# Fitting a helical minibinder to a four-helix bundle

How does a binder cover a surface where oily and aromatic side chains lie among lysines and arginines? Burying the first kind is generally favorable, but burying a charge without a partner is costly. That is the problem posed by our target, a four helix bundle protein from the Bacteroidota/Chlorobiota group.

Target sequence: MKEEKNNLYNKALQFAVRMVKLREYFAEKRREHILSKQILRSGTSIGANIAEANASVSRVDFTNKLAIALKEANETKFWLQLLHATEYLSNEQYESLYKDADELCKILYTLIKKNRKFKKS

Starting binder, 78 residues: DDDDDDDDDEELAALFAELLRQQIERMVEVLAEFVEHRIRRSKDGGDDDDIAKLISKLVSIILMNARLLAEAFAGIAQ

Computed backbone of the complex, before any changes:
Amino acid sequence: MKEEKNNLYNKALQFAVRMVKLREYFAEKRREHILSKQILRSGTSIGANIAEANASVSRVDFTNKLAIALKEANETKFWLQLLHATEYLSNEQYESLYKDADELCKILYTLIKKNRKFKKS
Amino acid sequence: DDDDDDDDDEELAALFAELLRQQIERMVEVLAEFVEHRIRRSKDGGDDDDIAKLISKLVSIILMNARLLAEAFAGIAQ
């Protein structure tokens, strides 16, 4: 359980680094600032909410924070689709980033569902 | 004691509904702003069909994204 939470956080941190680099690319190479700012915020919020869940004192608070992280990961997928649909992302960039965001969604889903089913009598 | 778990489930479902609503509202607001900006830049109006196609595509993306989140939340609530 500690190892699963650490692995998830590390993946979210790696993704946040990719979001920072993406923001820099759009600011410098594509002169795009509006959508890249949105994806930076949602993409880095995934890890921030995971960190808050790891610091939570109750199962309910833990689950709520992870649900927020899942929502942020799903929102990030929307920004990637929008950037792709408007041709700011190449197919290769989009597929790589979307795979990472989708992986975070799947891990969060599994962790929330597993934690919800766990009960102490 | 199953009743206590049912109360927690109801609170989680309410959170899920609120998170989904907030995300849809945000996506629609950003889409509206993006579309309005594109229309304002199109002074000739000759690109109306291209803007309409872009809007239709973006609405489809919003609906798919909202559906994926809703399905994930429903799966967790089972």

All structures and binding effects here are computed, and none is measured. Each mutant is built on the running best and compared with it. Mutations are always in the binder.

## 1. I62S + L68R + F73M + I76P

Binder Ile62, Phe73 and Ile76 rest on target Phe78, Leu70 and Tyr109/Ile112, respectively, while Leu68 only grazes the target. What happens when all four change?

The modelled interaction gets much weaker. The binder shifts, Ser62 and Arg68 find no steady partner, and Met73 and Pro76 settle on other target residues. Lost hydrophobic packing is a likely cause, and proline may also disturb the helix.

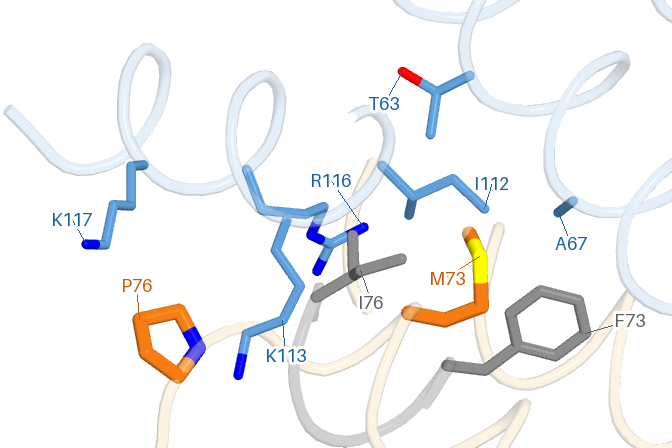
I76P and F73M near target Ala67, Arg116 and Lys117, with the old binder overlaid on the new pose; old side chains are gray, new ones orange and target residues blue. The close-ups each come from a single predicted structure, whose polar contacts are dashed; the description keeps to bonds found in a majority of the models.

## 2. L15H + R26L + N65T + G75V

Binder Leu15 touches target Asn64, Arg26 pairs with target Glu75, and Asn65 and Gly75 hydrogen-bond to target Asn74 and Lys113. How do these replacements fare?

The mutant falls far behind in the prediction. Val75 gains packing, but those polar links disappear and His15 hardly reaches the target. Leaving target Glu75 without its salt bridge may contribute.

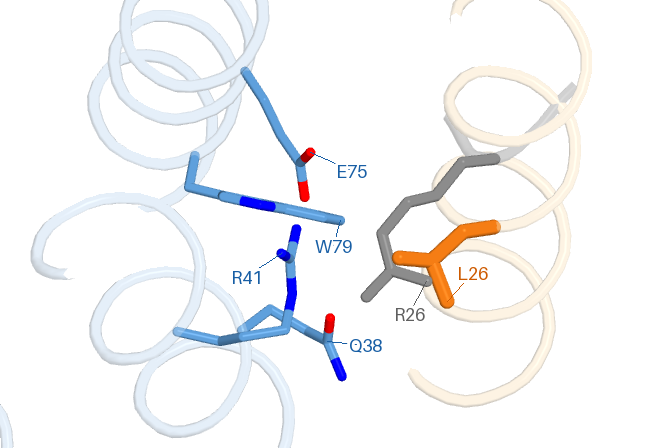
R26L with target Gln38, Arg41, Glu75 and Trp79.

## 3. Q23W + L54Q + I62V + G75Y

Binder Gln23 lies against target Lys71 and Glu75, Leu54 brushes target Thr86, Ile62 meets target Phe78, and Gly75 bonds to target Lys113. What does this more aromatic set do?

It is expected to be a much weaker binder. Trp23 reaches target Phe78 and Tyr75 reaches target Tyr109, yet binder Asn65 loses hydrogen bonds to target Asn74. The large rings may displace their neighbors.

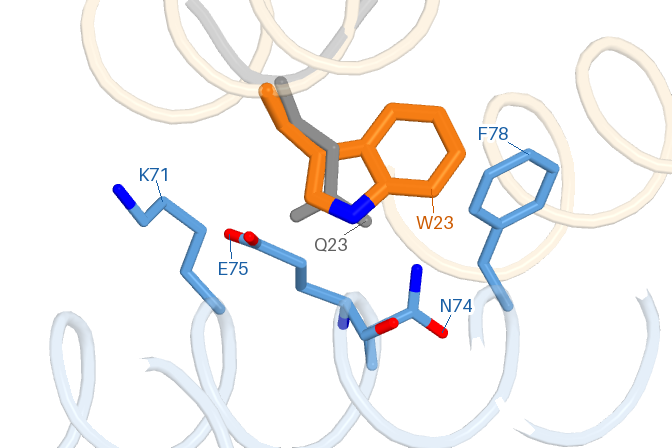
Q23W with target Lys71, Asn74, Glu75 and Phe78.

## 4. L19D + Q78Y

Binder Leu19 nestles against target Ala67, Ile68 and Lys71, and Gln78 skims target Arg116. Does an acid belong beside that lysine?

The modelled interaction weakens sharply. Asp19 forms a salt bridge with the lysine but abandons the other two residues, Tyr78 holds nothing steadily, and the pose moves. The ion pair probably cannot repay the lost hydrophobic contact.

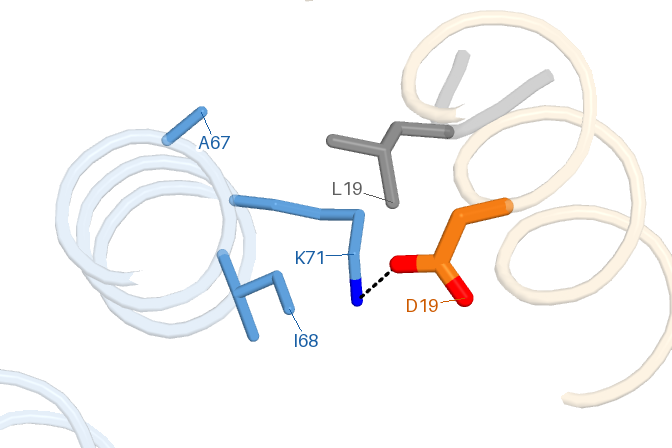
L19D with target Ala67, Ile68 and Lys71.

## 5. K57M + L58W + F73W + G75M

Binder Lys57, Leu58, Phe73 and Gly75 contact target Ala85, Leu82, Leu70 and Lys113, in that order. Is there room for more hydrophobic bulk?

This mutant comes out far behind in the prediction. Trp58 spreads onto target Leu35 and Trp79, but Trp73 has no lasting contact and the hydrogen bonds to target Asn74 are lost. Extra bulk plausibly unseats the second helix.

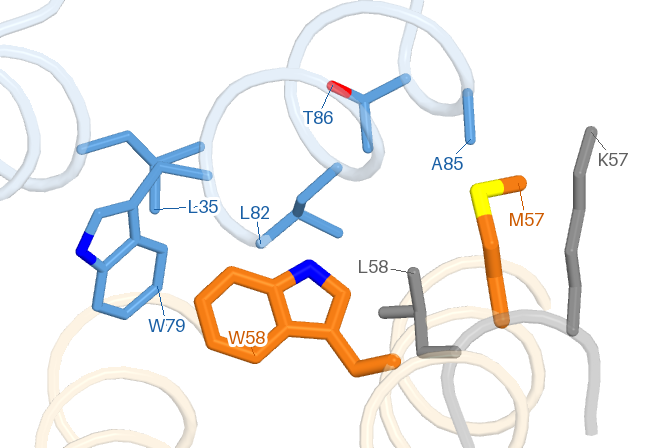
L58W and K57M with target Leu35, Trp79, Leu82, Ala85 and Thr86.

## 6. L20I + G75N

Binder Leu20 has no steady target contact, and Gly75 bonds to target Lys113 through its backbone. Do isoleucine and asparagine make a difference?

The prediction is essentially unchanged, so the starting design stays. Asn75 keeps the backbone bond and leans on target Tyr109, which suggests that glycine is not required here.

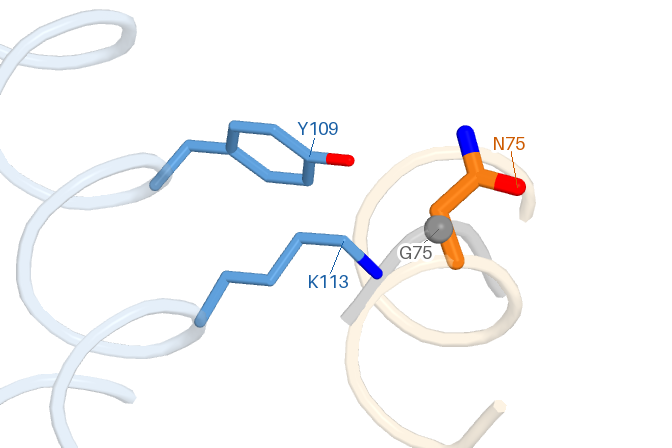
G75N with target Tyr109 and Lys113.

## 7. D5S + Q23E + F34I + L58K

Binder Asp5 touches target Lys119, Gln23 target Lys71 and Glu75, Phe34 target Thr86, and Leu58 target Leu82. What follows from rearranging the charges?

A far weaker binder is expected. No reliable pose emerges, so contacts cannot explain the result. Placing lysine against a target leucine is one chemical suspect.

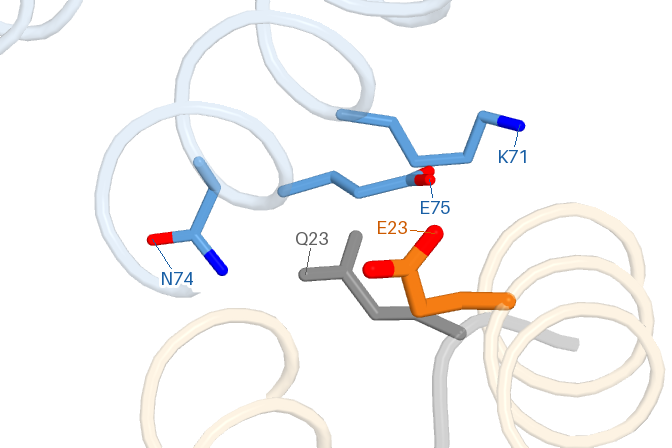
Q23E with target Lys71, Asn74 and Glu75.

## 8. D9W + L15T

Binder Asp9 forms a salt bridge with target Arg116, and Leu15 rests on target Asn64. How do tryptophan and threonine compare?

The modelled interaction gets weaker. Trp9 lies across target Val60, Thr63 and Arg116, while Thr15 loses contact and the binder shifts. The new packing apparently fails to offset the lost bridge and leucine.

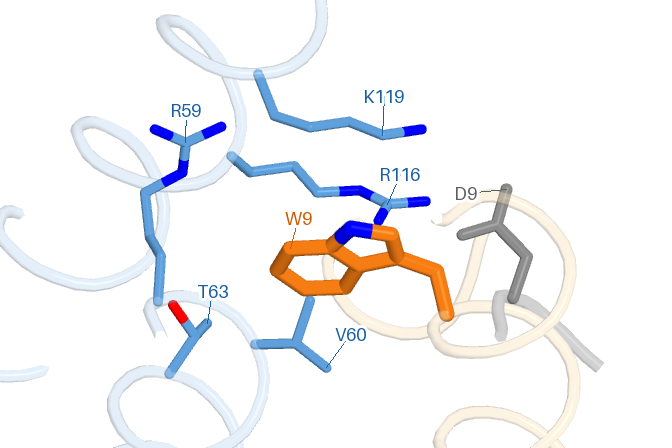
D9W near target Val60, Thr63 and Arg116, with the old binder overlaid on the new pose.

## 9. F16A + F73W

Binder Phe16 covers target Ala67, and Phe73 covers target Leu70. Can one shrink while the other grows?

The mutant comes out behind in the prediction. Trp73 spans target Ala67, Leu70 and Lys71, but Ala16 lets go and hydrogen bonds to target Asn74 are lost. One larger ring seems a poor substitute for two fitted ones.

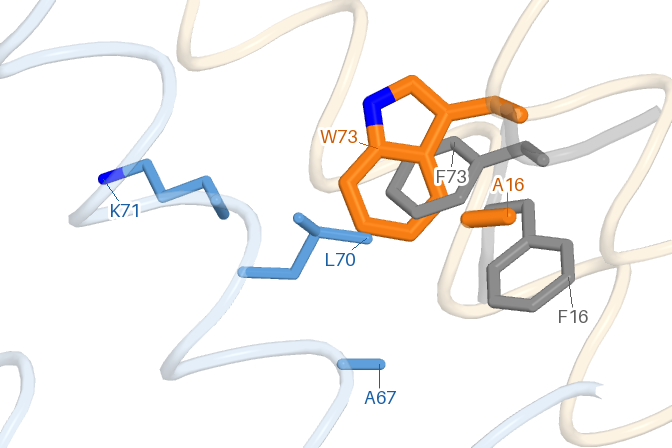
F73W and F16A with target Ala67, Leu70 and Lys71.

## 10. V30T + L68E

Binder Val30 sits on target Trp79, while Leu68 only brushes target Asn74, Lys77 and Tyr98. What do polar side chains do here?

This mutant is expected to be a stronger binder and becomes the running best. Thr30 keeps the tryptophan contact and adds target Gln38, and Glu68 pairs with target Lys77. Gaining a salt bridge while giving up little packing may help, though either mutation could be responsible.

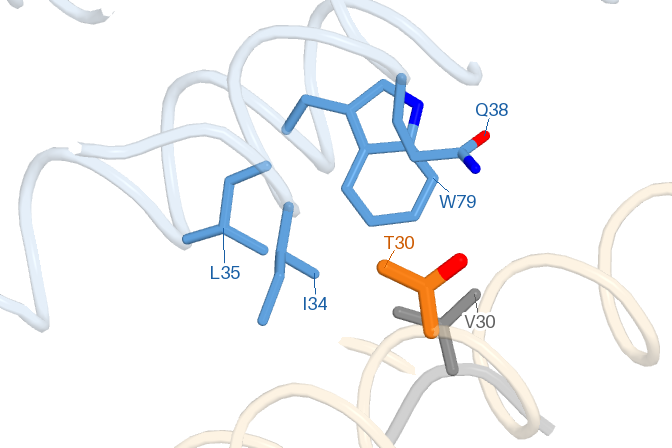
V30T with target Ile34, Leu35, Gln38 and Trp79.

## 11. L15K + F34K + I62K + A77Q

Binder Leu15 meets target Asn64, Phe34 now meets target Leu35, Thr86 and Tyr88, Ile62 meets target Phe78, and Ala77 bonds to target Arg116. Can lysines take over the packing?

The modelled interaction gets much weaker, and no dependable pose remains to inspect. Burying positive charge against an already lysine-rich target is probably costly.

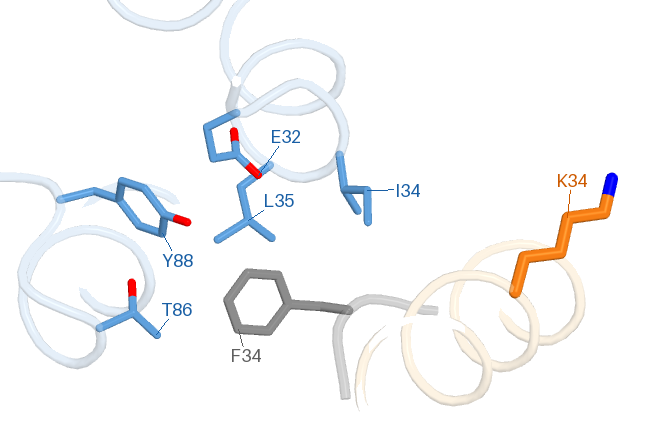
F34K near target Leu35, Thr86 and Tyr88, with the mutant overlaid on the earlier design's pose.

## 12. Q23E + L58I

Binder Gln23 still lies against target Lys71 and Glu75, and Leu58 against target Leu82. Do similarly sized replacements matter?

The prediction stays level, and neither is kept. Ile58 preserves its contact. Glu23 hydrogen-bonds to target Asn74 but sits near the like charge of target Glu75, effects that may cancel. Q23E alone therefore seems unlikely to explain mutant 7.

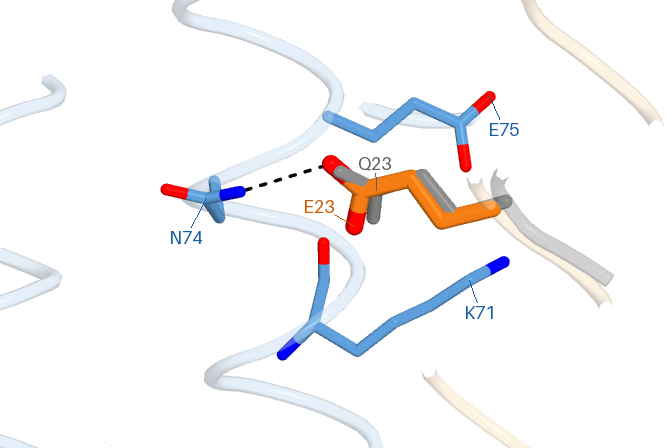
Q23E with target Lys71, Asn74 and Glu75.

## 13. F34V + A72F

Binder Phe34 rests on target Leu35, Thr86 and Tyr88, and Ala72 on target Tyr109. What if the ring changes places?

Predicted binding is about the same, so the running best stands. Val34 scarcely reaches the target, whereas Phe72 adds target Leu70 and Cys105. Gain and loss may balance.

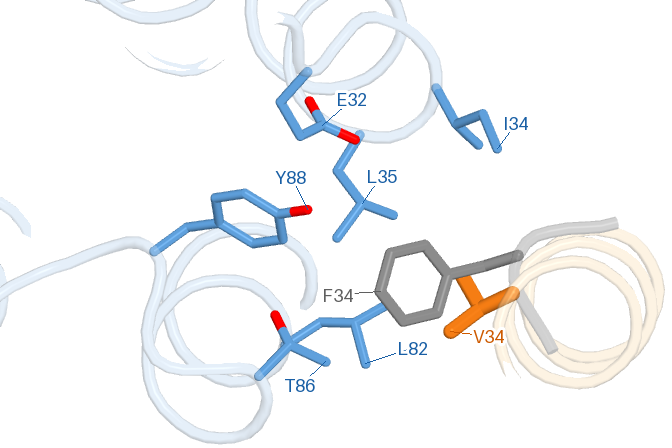
F34V with target Leu35, Leu82, Thr86 and Tyr88.

## 14. D8E + L31I + I62F + G75D

Binder Asp8 pairs with target Lys119, Leu31 has no steady partner, Ile62 touches target Phe78, and Gly75 bonds to target Lys113. How does this combination fare?

It comes out ahead in the prediction, and all four mutations carry forward. Glu8 now bridges to target Arg59, while Ile31 and Phe62 both meet target Phe78. Asp75 pairs with target Lys113 and hydrogen-bonds to target Tyr109. Matched charges and fuller aromatic coverage are plausible reasons, but no mutation is isolated.

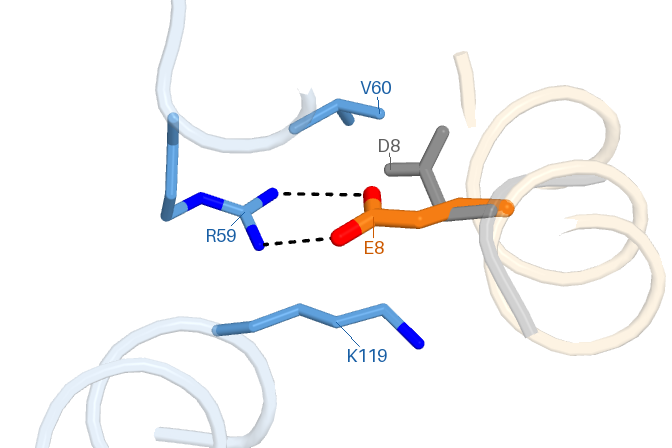
D8E with target Arg59, Val60 and Lys119.

## 15. L58A + N65I

Binder Leu58 contacts target Leu82, and Asn65 makes hydrogen bonds with target Asn74. How much rides on these side chains?

The modelled interaction hardly changes, and the running best stays. Ala58 nearly loses contact, while Ile65 keeps a backbone bond and presses against target Asn74, Lys77 and Phe78. Packing can apparently replace the side-chain bonds, so their loss in earlier mutants may reflect wider disruption.

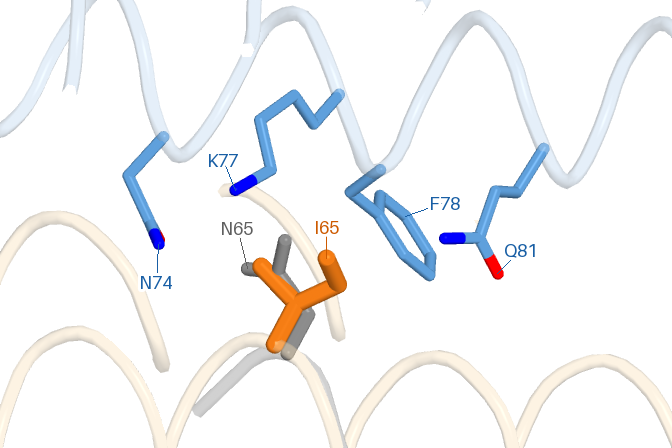
N65I with target Asn74, Lys77, Phe78 and Gln81.

## 16. F16Q + A77L

Binder Phe16 covers target Ala67, and Ala77 bonds through its backbone to target Arg116. What do glutamine and leucine offer?

A weaker binder is expected. Leu77 keeps the backbone bond and Gln16 hydrogen-bonds to target Asn64 and Lys71, but binder Leu19 slips off target Ala67. Together with mutant 9, this suggests that position 16 prefers a large hydrophobic residue.

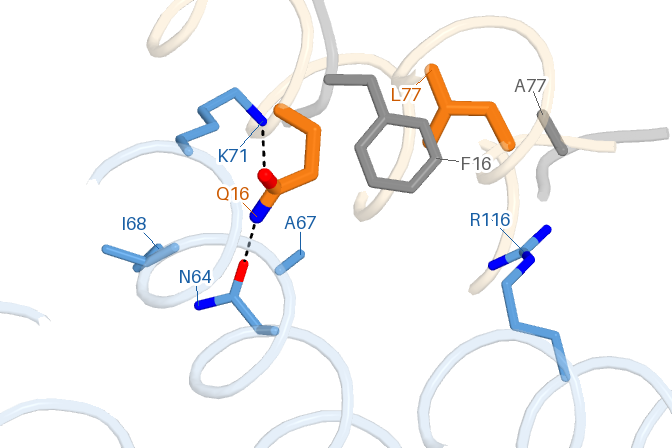
F16Q and A77L with target Asn64, Ala67, Ile68, Lys71 and Arg116.

## What does this target want?

The overall best is mutant 14, carrying D8E + V30T + L31I + I62F + L68E + G75D. It has a confidently modelled interface and is predicted to bind more strongly than the starting design.

Final sequence: DDDDDDDEDEELAALFAELLRQQIERMVETIAEFVEHRIRRSKDGGDDDDIAKLISKLVSIFLMNARELAEAFADIAQ

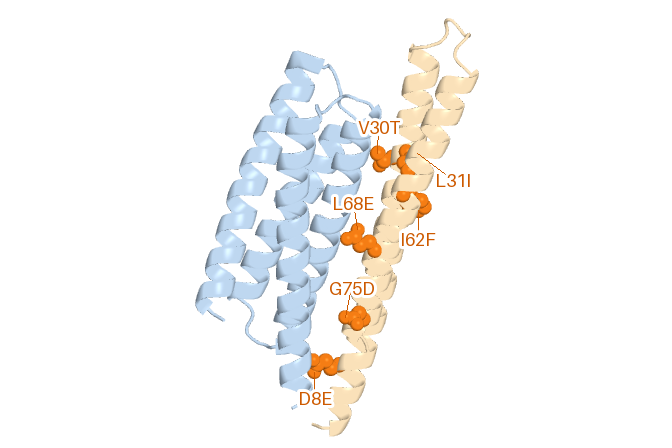
The final complex, with the target pale blue, the binder pale orange and side chains that differ from the start as orange spheres.

The predictions favor hydrophobic side chains at binder positions 16, 19 and 73, covering target Ala67, Ile68 and Leu70. They favor the same at 31 and 62 against target Phe78, and at 76 against target Tyr109 and Ile112. Leucine suits position 15, and threonine suits 30.

Around this core they favor matched charges: acids at binder positions 8, 9, 68 and 75 facing target Arg59, Arg116, Lys77 and Lys113, and binder Arg26 facing target Glu75. Binder positions 34, 58 and 65 allow some variation.

They disfavor charges in place of hydrophobic packing, proline at the end of the second helix, and several bulky additions at once. Because every mutant combines changes, these preferences for individual positions remain inferences.